The binder covered a largely helical surface of a DUF304 domain-containing protein from Polaribacter irgensii, where leucines and aromatic side chains lay among polar and charged groups. It was a 70-residue minibinder that presented two helices to this surface.

Target sequence: MYIKFYDLKHTRNLIKTTIKTIEKVKIPYKKRHIHLNLILGLTWLASGILQTVQNENATFYDWYWLLLSGVYFTIYYFQIKKKYITIENGIIKKNWPFGKTMRLSEINQIKHFSGKYILTSNLKNMKIHIDLIDVESLPLLKTELDTLNAEWT

Starting binder: DSDEEDLLEILVIAQIYFFIFQIKVKKEKKKGKKKNSSKIKKLAKKLKKAPKKLAIANIYFLFYFFFPQD

In silico complex, binder last:
């Protein structure tokens, strides 16, 4: 919860003098991954409806289909809205759901290993799965990482 | 590696096959063909059990997704 950040668009940024865009880069999920979640939601919904029509004797436990459908639709919605990675104000963050955050200035090593970028700082690392990233947005991420004073290995 | 996408794809394929199976069972019932046969009865039992197994697999995937370890 970012109560301070929810007020941020207002409190401290009456800097109407500049407002120069707060530079924000969002890296979306691969479209195939998003669509697979949508398909799962749709197929669970369709199967649940069909089973309800075919089965007279539905109990509460037999409605779990609709619950699963709703969960997958929710995941689909949040993946579209929040994207996979946000780079903003010198901070890189994985958005879902308890994503790690890391300051770009603190990153001292970037490793490209086994389909991942591994960003290492003093006390923590962050793994970014390249195959989850939209193909058209991958160069954008690479460009942002190339601007860092970090050693590539 | 990208196990999340692979697992998701497997779940999708399994769900699509189950949906096709539901349609086939519905068509067999509608034709009235062997309405009382043990074959239709076995199919109906599978139709009731299979989705629970699929749901358990989906729950395992969702647990893995919400507690991802990179």
């Amino acid at each position: 919860m970012y109560i301070k950040f929810y007020d941020l668009k207002h409190t401290r940024n009456l800097i109407k003098t500049t407002i120069k865009t707060i530079e924000k880069v969002k890296i979306p999920y691969k479209k195939r991954h998003i669509h697979l979640n949508l398909i799962l939601g749709l197929t669970w919904l369709a199967s649940g409806i069909l089973q309800t029509v075919q089965n007279e004797n539905a109990t509460f436990y037999d409605w779990y289909w609709l619950l699963l459908s709703g969960v997958y639709f929710t995941i689909y919605y949040f993946q579209i809205k929040k994207k996979y990675i946000t780079i903003e104000n010198g901070i890189i963050k994985k958005n879902w759901p308890f994503g790690k955050t890391m300051r770009l200035s603190e990153i001292n090593q970037i490793k490209h290993f086994s389909g991942k970028y591994i960003l290492t700082s003093n006390l923590k690392n962050m793994k970014i799965h390249i195959d989850l990233i939209d193909v058209e947005s991958l160069p954008l991420l690479k460009t942002e990482l190339d601007t860092l004073n970090a050693e590539w290995t | 590696d990208s196990d999340e996408e692979d697992l998701l794809e497997i779940l999708v394929i399994a769900q699509i096959y189950f949906f096709i199976f539901q349609i086939k069972v519905k068509k067999e019932k509608k034709k009235g063909k062997k309405k009382n046969s043990s074959k239709i009865k076995k199919l109906a039992k599978k139709l009731k059990k299979a989705p629970k197994k699929l749901a358990i697999a989906n729950i395992y995937f969702l647990f893995y997704f919400f507690f991802p370890q990179d």

All structures and binding outcomes described here were computed, and none was measured. Each candidate was compared with the parent sequence, the best design up to that point. Substitutions always refer to the binder.

## Candidate 1

F19Y, L62H, F66Y and D70Y together made predicted binding much weaker. In the parent sequence, F19 on helix 1 lay against target A46 and L50, while L62 on helix 2 met target V71 and Y72, and F66 met target W96. The terminal D70 formed a salt bridge with target K94. The candidate could not be placed reliably, so it is only an inference that adding polar groups at greasy contacts, or removing the charge, did the harm.

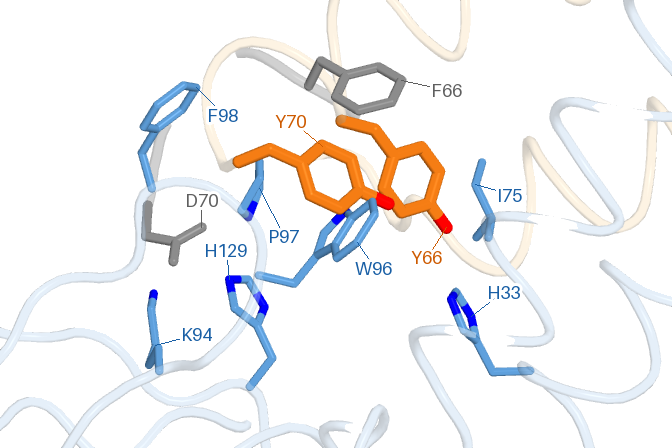
D70Y and F66Y near target K94 and W96, with the variant laid onto the earlier pose (old side chains gray, new ones orange, target residues blue). Here and below, any dashes link polar atoms that lie close in one sampled model; only those that persist from model to model count as bonds in the text.

## Candidate 2

Predicted affinity fell with L11M and F65M. Binder L11 had rested on target L40, and F65 on target I75 and W96. Methionine is hydrophobic but more flexible than either, and may have filled these sites less snugly, although the model gave no dependable arrangement to examine.

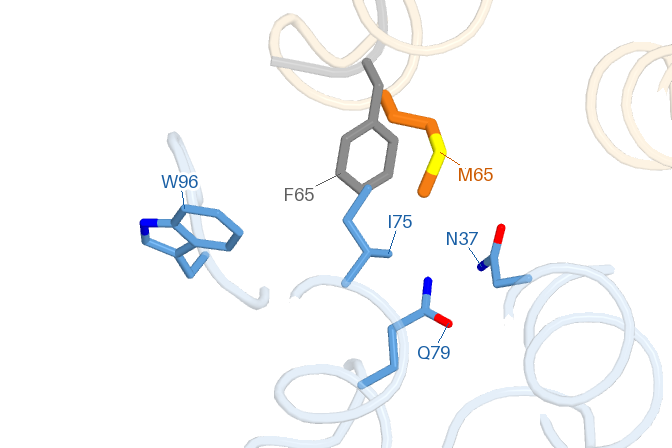
F65M beside target I75, Q79 and W96.

## Candidate 3

With K26F and P68S, predicted binding was much stronger. On helix 1, K26 had only grazed target L50 and Q54, whereas phenylalanine packed against both, as suits a ring beside an exposed leucine. At the end of helix 2, P68 had made no lasting contact, but S68 formed a backbone hydrogen bond to target H129, perhaps because the chain was freed from proline's constraint. Neighboring binder Q69 also engaged target K94 and W96. Either substitution could have driven the gain, and both entered the parent sequence.

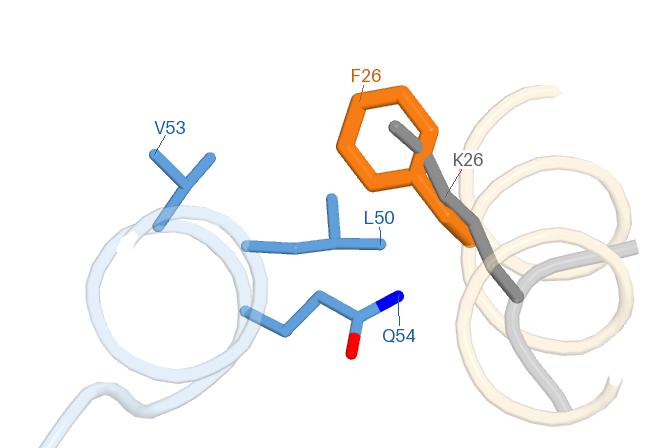
K26F with target L50, V53 and Q54.

## Candidate 4

K52F and A55G lowered predicted affinity sharply. Position 52 on helix 2 only brushed target Y64, with either side chain. A55, however, had nestled against target W44 and Y64, and glycine scarcely reached them. Losing that methyl group, along with alanine's preference for a helix, was the likelier cause.

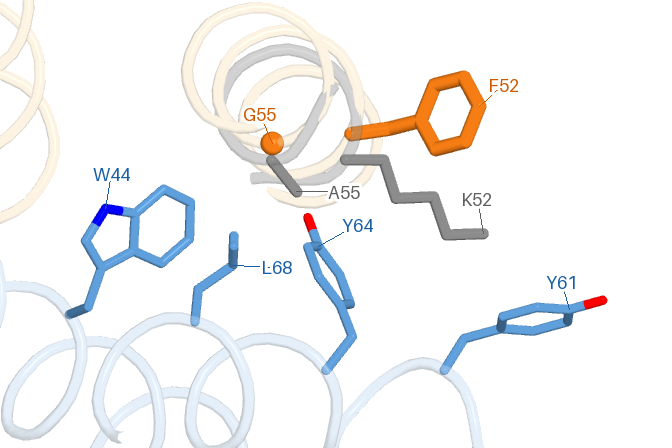
A55G and K52F near target W44, Y64 and L68.

## Candidate 5

E4L, E5D and E9Q, early in helix 1, raised predicted affinity. The shorter D5 kept the salt bridge to target K30, gave up the one to R32 and gained a hydrogen bond to H33. Q9 replaced a salt bridge to target R32 with a hydrogen bond, while binder D6 took over the charge pairing. L4, like the glutamate before it, made little contact. Thinning a crowded acidic cluster may have helped while still satisfying the basic patch opposite. All three were carried forward.

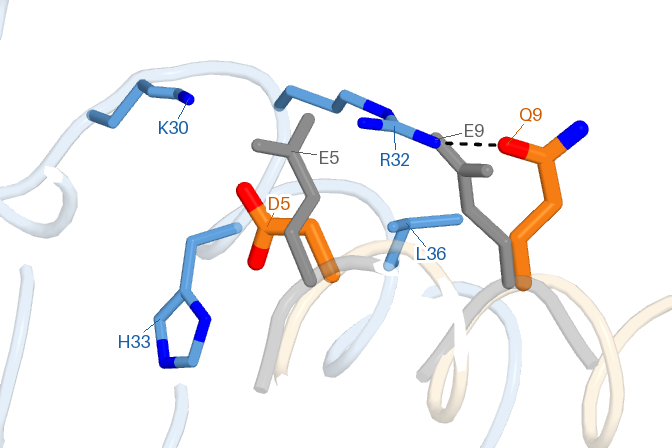
E5D and E9Q facing target K30, R32 and H33.

## Candidate 6

The combination of L8E, F19L, K52N and F65L gave weaker predicted binding. E8 formed hydrogen bonds to target H33 and the N37 backbone, but brought a charge against L36 and L40, where it may have been costly to shield from water. Binder L19 kept target A46 but lost S47 and L50, L65 lost target W96, and position 52 stayed marginal. The new charge and the lost packing were both plausible causes.

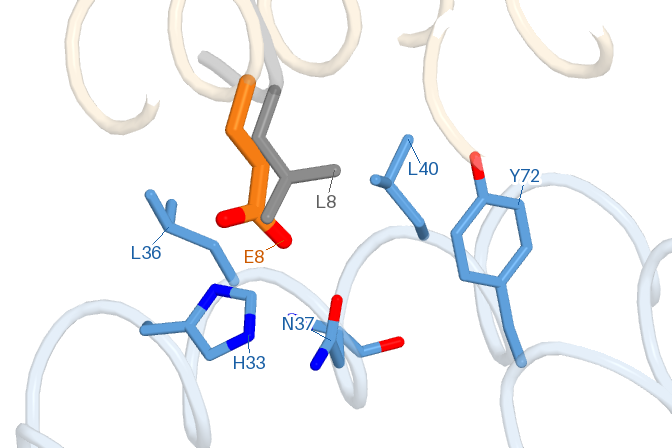
L8E among target H33, L36, N37 and L40.

## Candidate 7

Predicted binding was far weaker after Q22F, K48H, L54V and Q69R, with no trustworthy model of the complex. Binder Q22 had hydrogen-bonded to target S47 and Q51, which a phenyl ring cannot do. L54 had leaned on target W44, and valine is shorter and less suited to helices. Q69 had touched target K94 and W96, so arginine risked repulsion from the lysine. K48 had been peripheral.

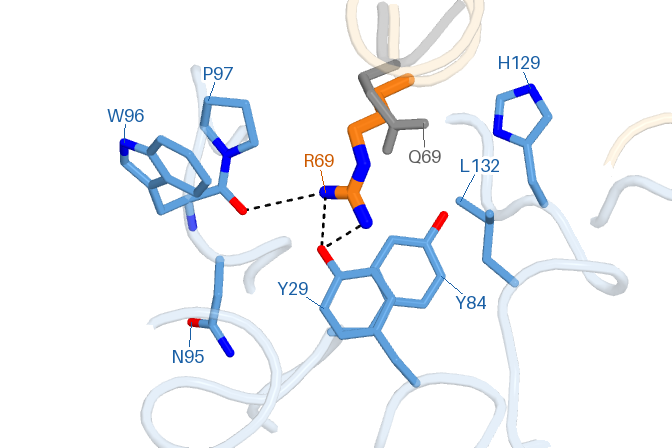
Q69R near target Y29, W96 and H129.

## Candidate 8

V12F, Q15F, F19V and Q69I also produced a steep drop in predicted affinity. Binder V12 had fitted against target I39 and L40, and Q15 had hydrogen-bonded to target W44 and S47. Two rings on successive turns may have crowded this stretch, while valine offered less surface to target A46 and L50, and isoleucine put a branched side chain by W96. These explanations remained tentative because the binder's placement was uncertain.

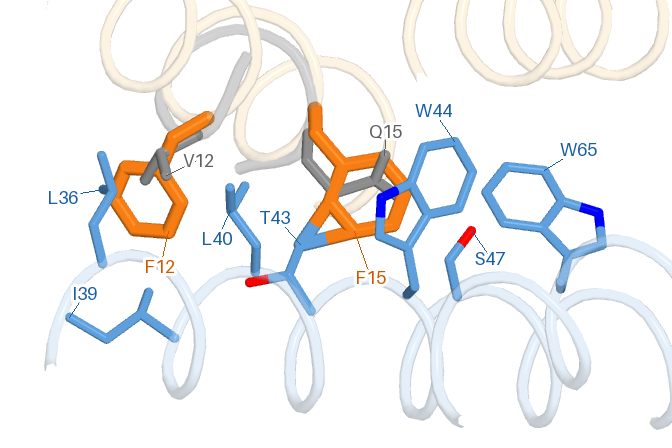
Q15F and V12F opposite target I39, L40, T43 and W44.

## Candidate 9

Predicted affinity was lower with D1F, I16Q, I23R and L47H. F1 removed a charge near target D131 but found no partner, and positions 16 and 23 remained at the fringe of the interface. H47 hydrogen-bonded to target Q54, replacing the backbone bond from L47 to target Q51. The contacts did not explain the decline, though losing three hydrophobic helix residues might have loosened the binder's own fold.

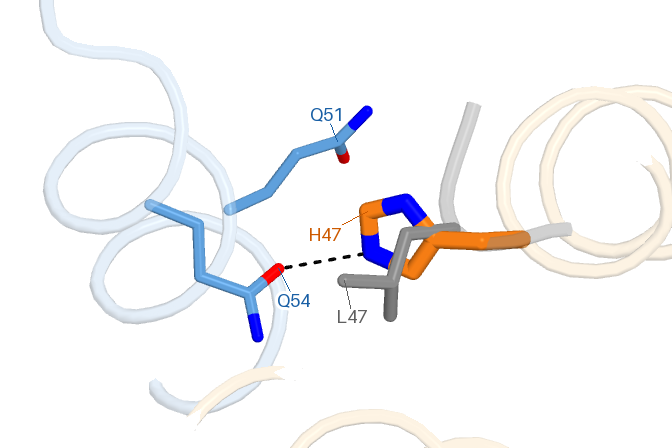
L47H beside target Q51 and Q54.

## Candidate 10

Q22N, F65Y and S68N weakened predicted binding. The shorter N22 still reached the target S47 backbone and Q54, but lost the bonds to the S47 and Q51 side chains. Y65 hydrogen-bonded to target Q79 instead of packing on H33 and W96, and N68 preserved the backbone bond to target H129. The new polar contacts apparently did not repay what was lost.

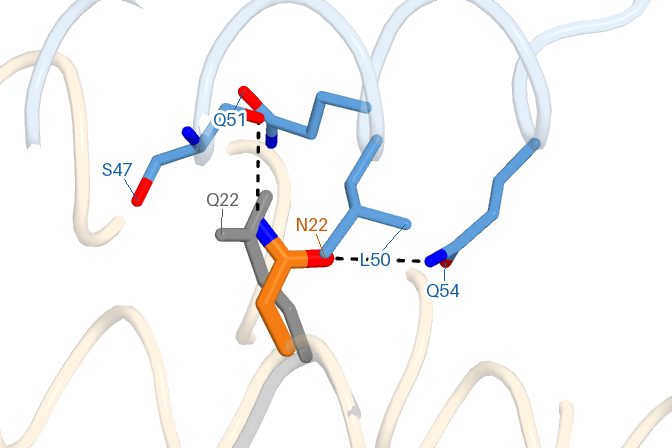
Q22N with target S47, L50, Q51 and Q54.

## Candidate 11

Q9E, K52R, I59L and D70S left predicted affinity essentially unchanged. E9 restored a salt bridge to target R32, but binder D6 lost its own, suggesting a simple exchange of partners. The conservative changes at 52 and 59 stayed marginal to target Y64 and L68. S70 gained a backbone-to-backbone bond with target K100, without evident benefit. The parent sequence was retained.

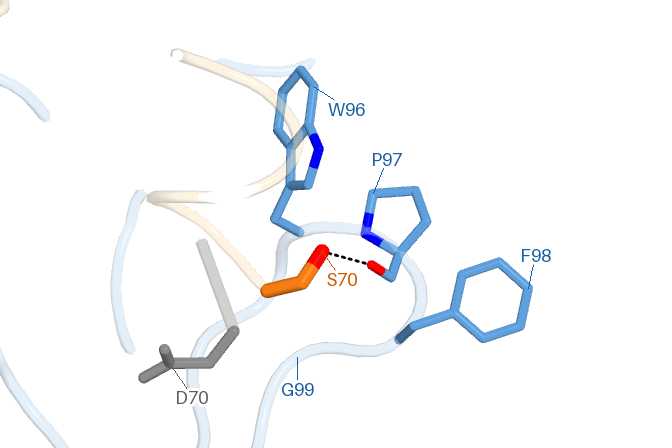
D70S near target W96, P97 and F98, with the old binder laid onto the new pose.

## Candidate 12

D5R, Q9L, K48G and N58Q made predicted binding much weaker. Arginine at 5 replaced a salt bridge with a like charge close to target K30 and R32. L9 traded its hydrogen bond to target R32 for packing on L36, and G48 lost an already faint contact. On helix 2, Q58 kept asparagine's bonds to target W44 and Y72 but no longer packed on L68. Repulsion was the most obvious suspect, though it was not isolated.

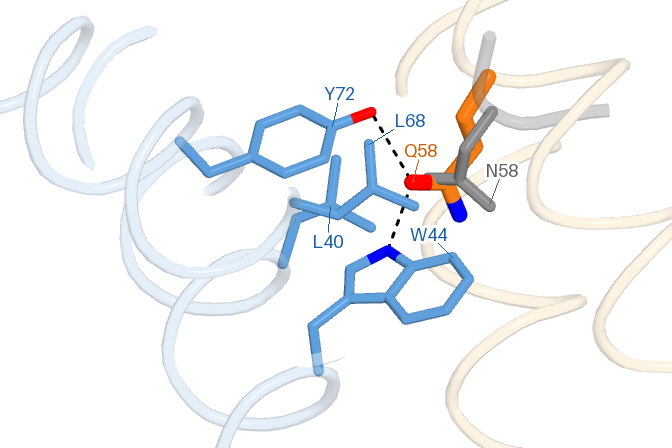
N58Q among target W44, L68 and Y72.

## Candidate 13

A large loss of predicted affinity followed D5R, Q15Y, P51A and D70K. Y15 still packed on target T43 and W44 and bonded to S47, although its bond to W44 gave way to one with the T43 backbone. A51 kept proline's contact with target W65, and K70 reached target K94 and F98. With those sites still engaged, suspicion again fell on binder R5, next to the positive target K30 and R32.

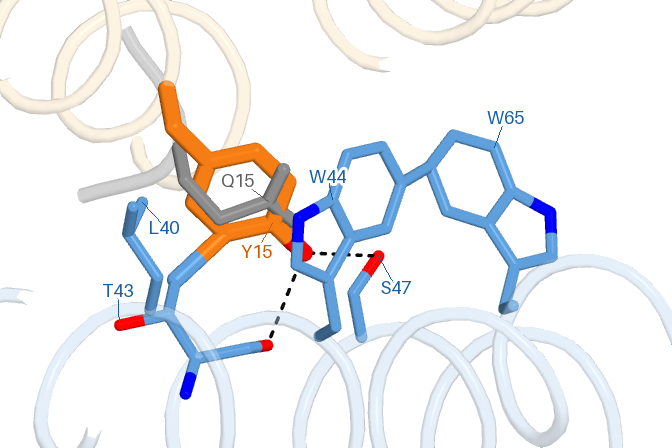
Q15Y near target T43, W44 and S47.

## Candidate 14

With L54F and L62A on helix 2, predicted binding was far weaker. F54 touched target W44 as leucine had, but neighboring binder A55 lost that contact. L62 had covered target V71 and Y72, whereas alanine only grazed V71. An unfilled hydrophobic site was a likely cause, possibly compounded by crowding at 54.

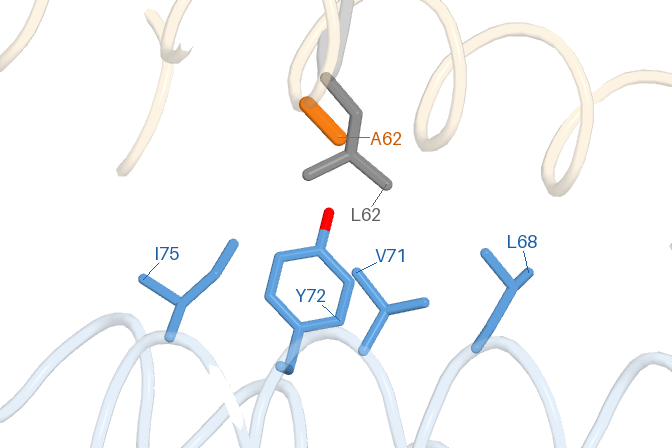
L62A opposite target V71, Y72 and I75.

## Candidate 15

K52E and F66Y reduced predicted affinity. E52 gained a hydrogen bond and packing with target Y61, where lysine had merely skimmed Y64, and Y66 lay on target W96 just as phenylalanine had. The contacts offered no clear reason for the loss.

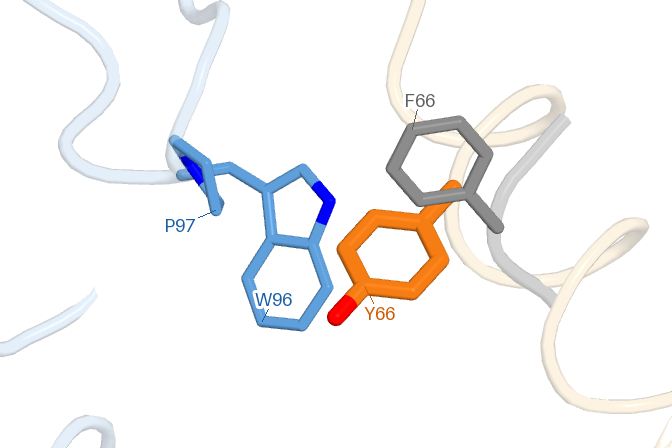
F66Y beside target W96 and P97.

## Candidate 16

L8Q, F19L, Q22S and P51S strengthened predicted binding. Q8 kept leucine's packing on target H33 and L36 and added hydrogen bonds to the H33 backbone and N37, without the charge of the earlier glutamate. S51 exchanged proline's contact with target W65 for hydrogen bonds to Q51 and Y64, and nearby binder K48 paired with target D62.

The other two substitutions shed contacts: L19 lost target L50, and S22 kept only its packing on that residue. The gain therefore more plausibly came from positions 8 and 51, but all four passed into the parent sequence together.

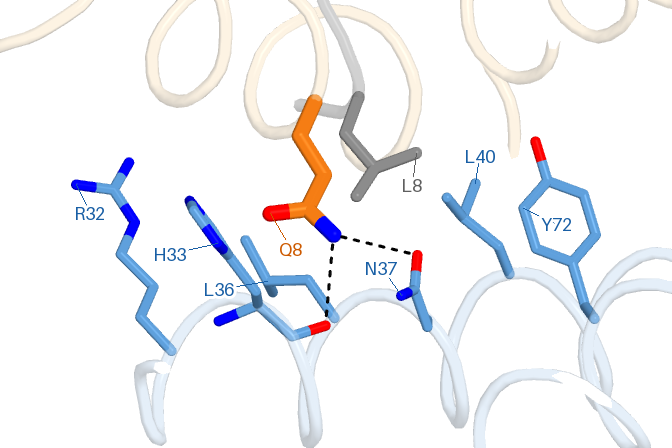
L8Q among target H33, L36 and N37.

## Candidate 17

Predicted binding was weaker with Q8L and A55V. Leucine still packed on target H33 and L36 but could not make glutamine's hydrogen bonds. V55 kept target W44 and shifted from Y64 to L68, while the binder's S51 lost its bond to target Q51 and its K48 lost the bridge to target D62. This fitted a benefit from glutamine at 8, a poor fit for branched valine at 55, or both.

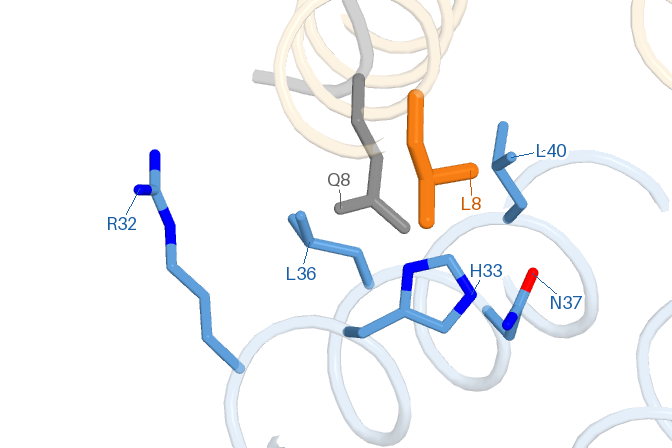
Q8L next to target H33, L36 and N37.

## Candidate 18

Q15N, S22Q and D70Q made no appreciable difference to predicted affinity. N15 kept its packing on target L40 and W44 and added a hydrogen bond to T43. Q22 recovered its bonds to target S47, and Q70 moved from target K94 to F98 and K100. Meanwhile, binder D5 lost its bond to target H33, and S68 its bond to target H129. Gains and losses may have canceled, and the parent sequence stood.

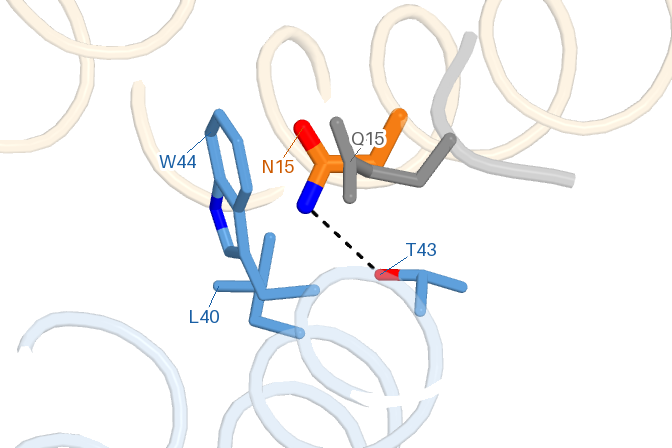
Q15N with target L40, T43 and W44.

## What the target favored

The best design was candidate 16, which also carried the substitutions of candidates 3 and 5. Its interface was modeled with confidence, and its predicted binding was much stronger than that of the starting binder.

Final binder: DSDLDDLQQILVIAQIYFLIFSIKVFKEKKKGKKKNSSKIKKLAKKLKKASKKLAIANIYFLFYFFFSQD

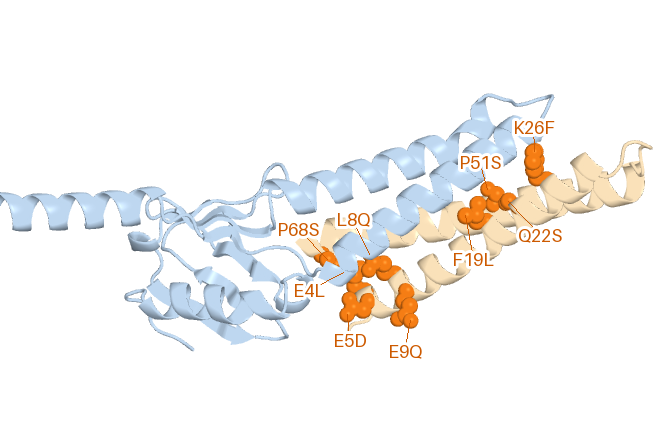
The final complex, with the target pale blue, the binder pale orange and side chains that differ from the start as orange spheres.

Because substitutions came in groups, the preferences at single positions remained inferences. Along helix 1, the predictions favored an acid at 5 facing target K30, and a neutral amide at 8 for target H33 and N37. Aliphatic residues at 11 and 12 covered target L36 and L40, an amide at 15 suited target W44, and phenylalanine at 26 covered target L50, V53 and Q54.

Along helix 2, they favored serine at 51 for target Q51 and Y64, leucine at 54 and alanine at 55 against target W44, and asparagine at 58 bonding to target W44 and Y72. Leucine at 62 and phenylalanines at 65 and 66 covered target V71, Y72, I75 and W96, with S68 and Q69 fastening the helix end to target H129 and K94. Positions 9 and 70 appeared more tolerant, and either serine or glutamine served at 22.

The predictions disfavored candidates with a positive charge at 5, aromatic rings at 12, 15 or 22, a smaller residue at 62, or replacements at 55, 65 or 66. Added hydrogen bonds alone did not ensure higher predicted affinity, and they seemed most useful where the surrounding packing was preserved.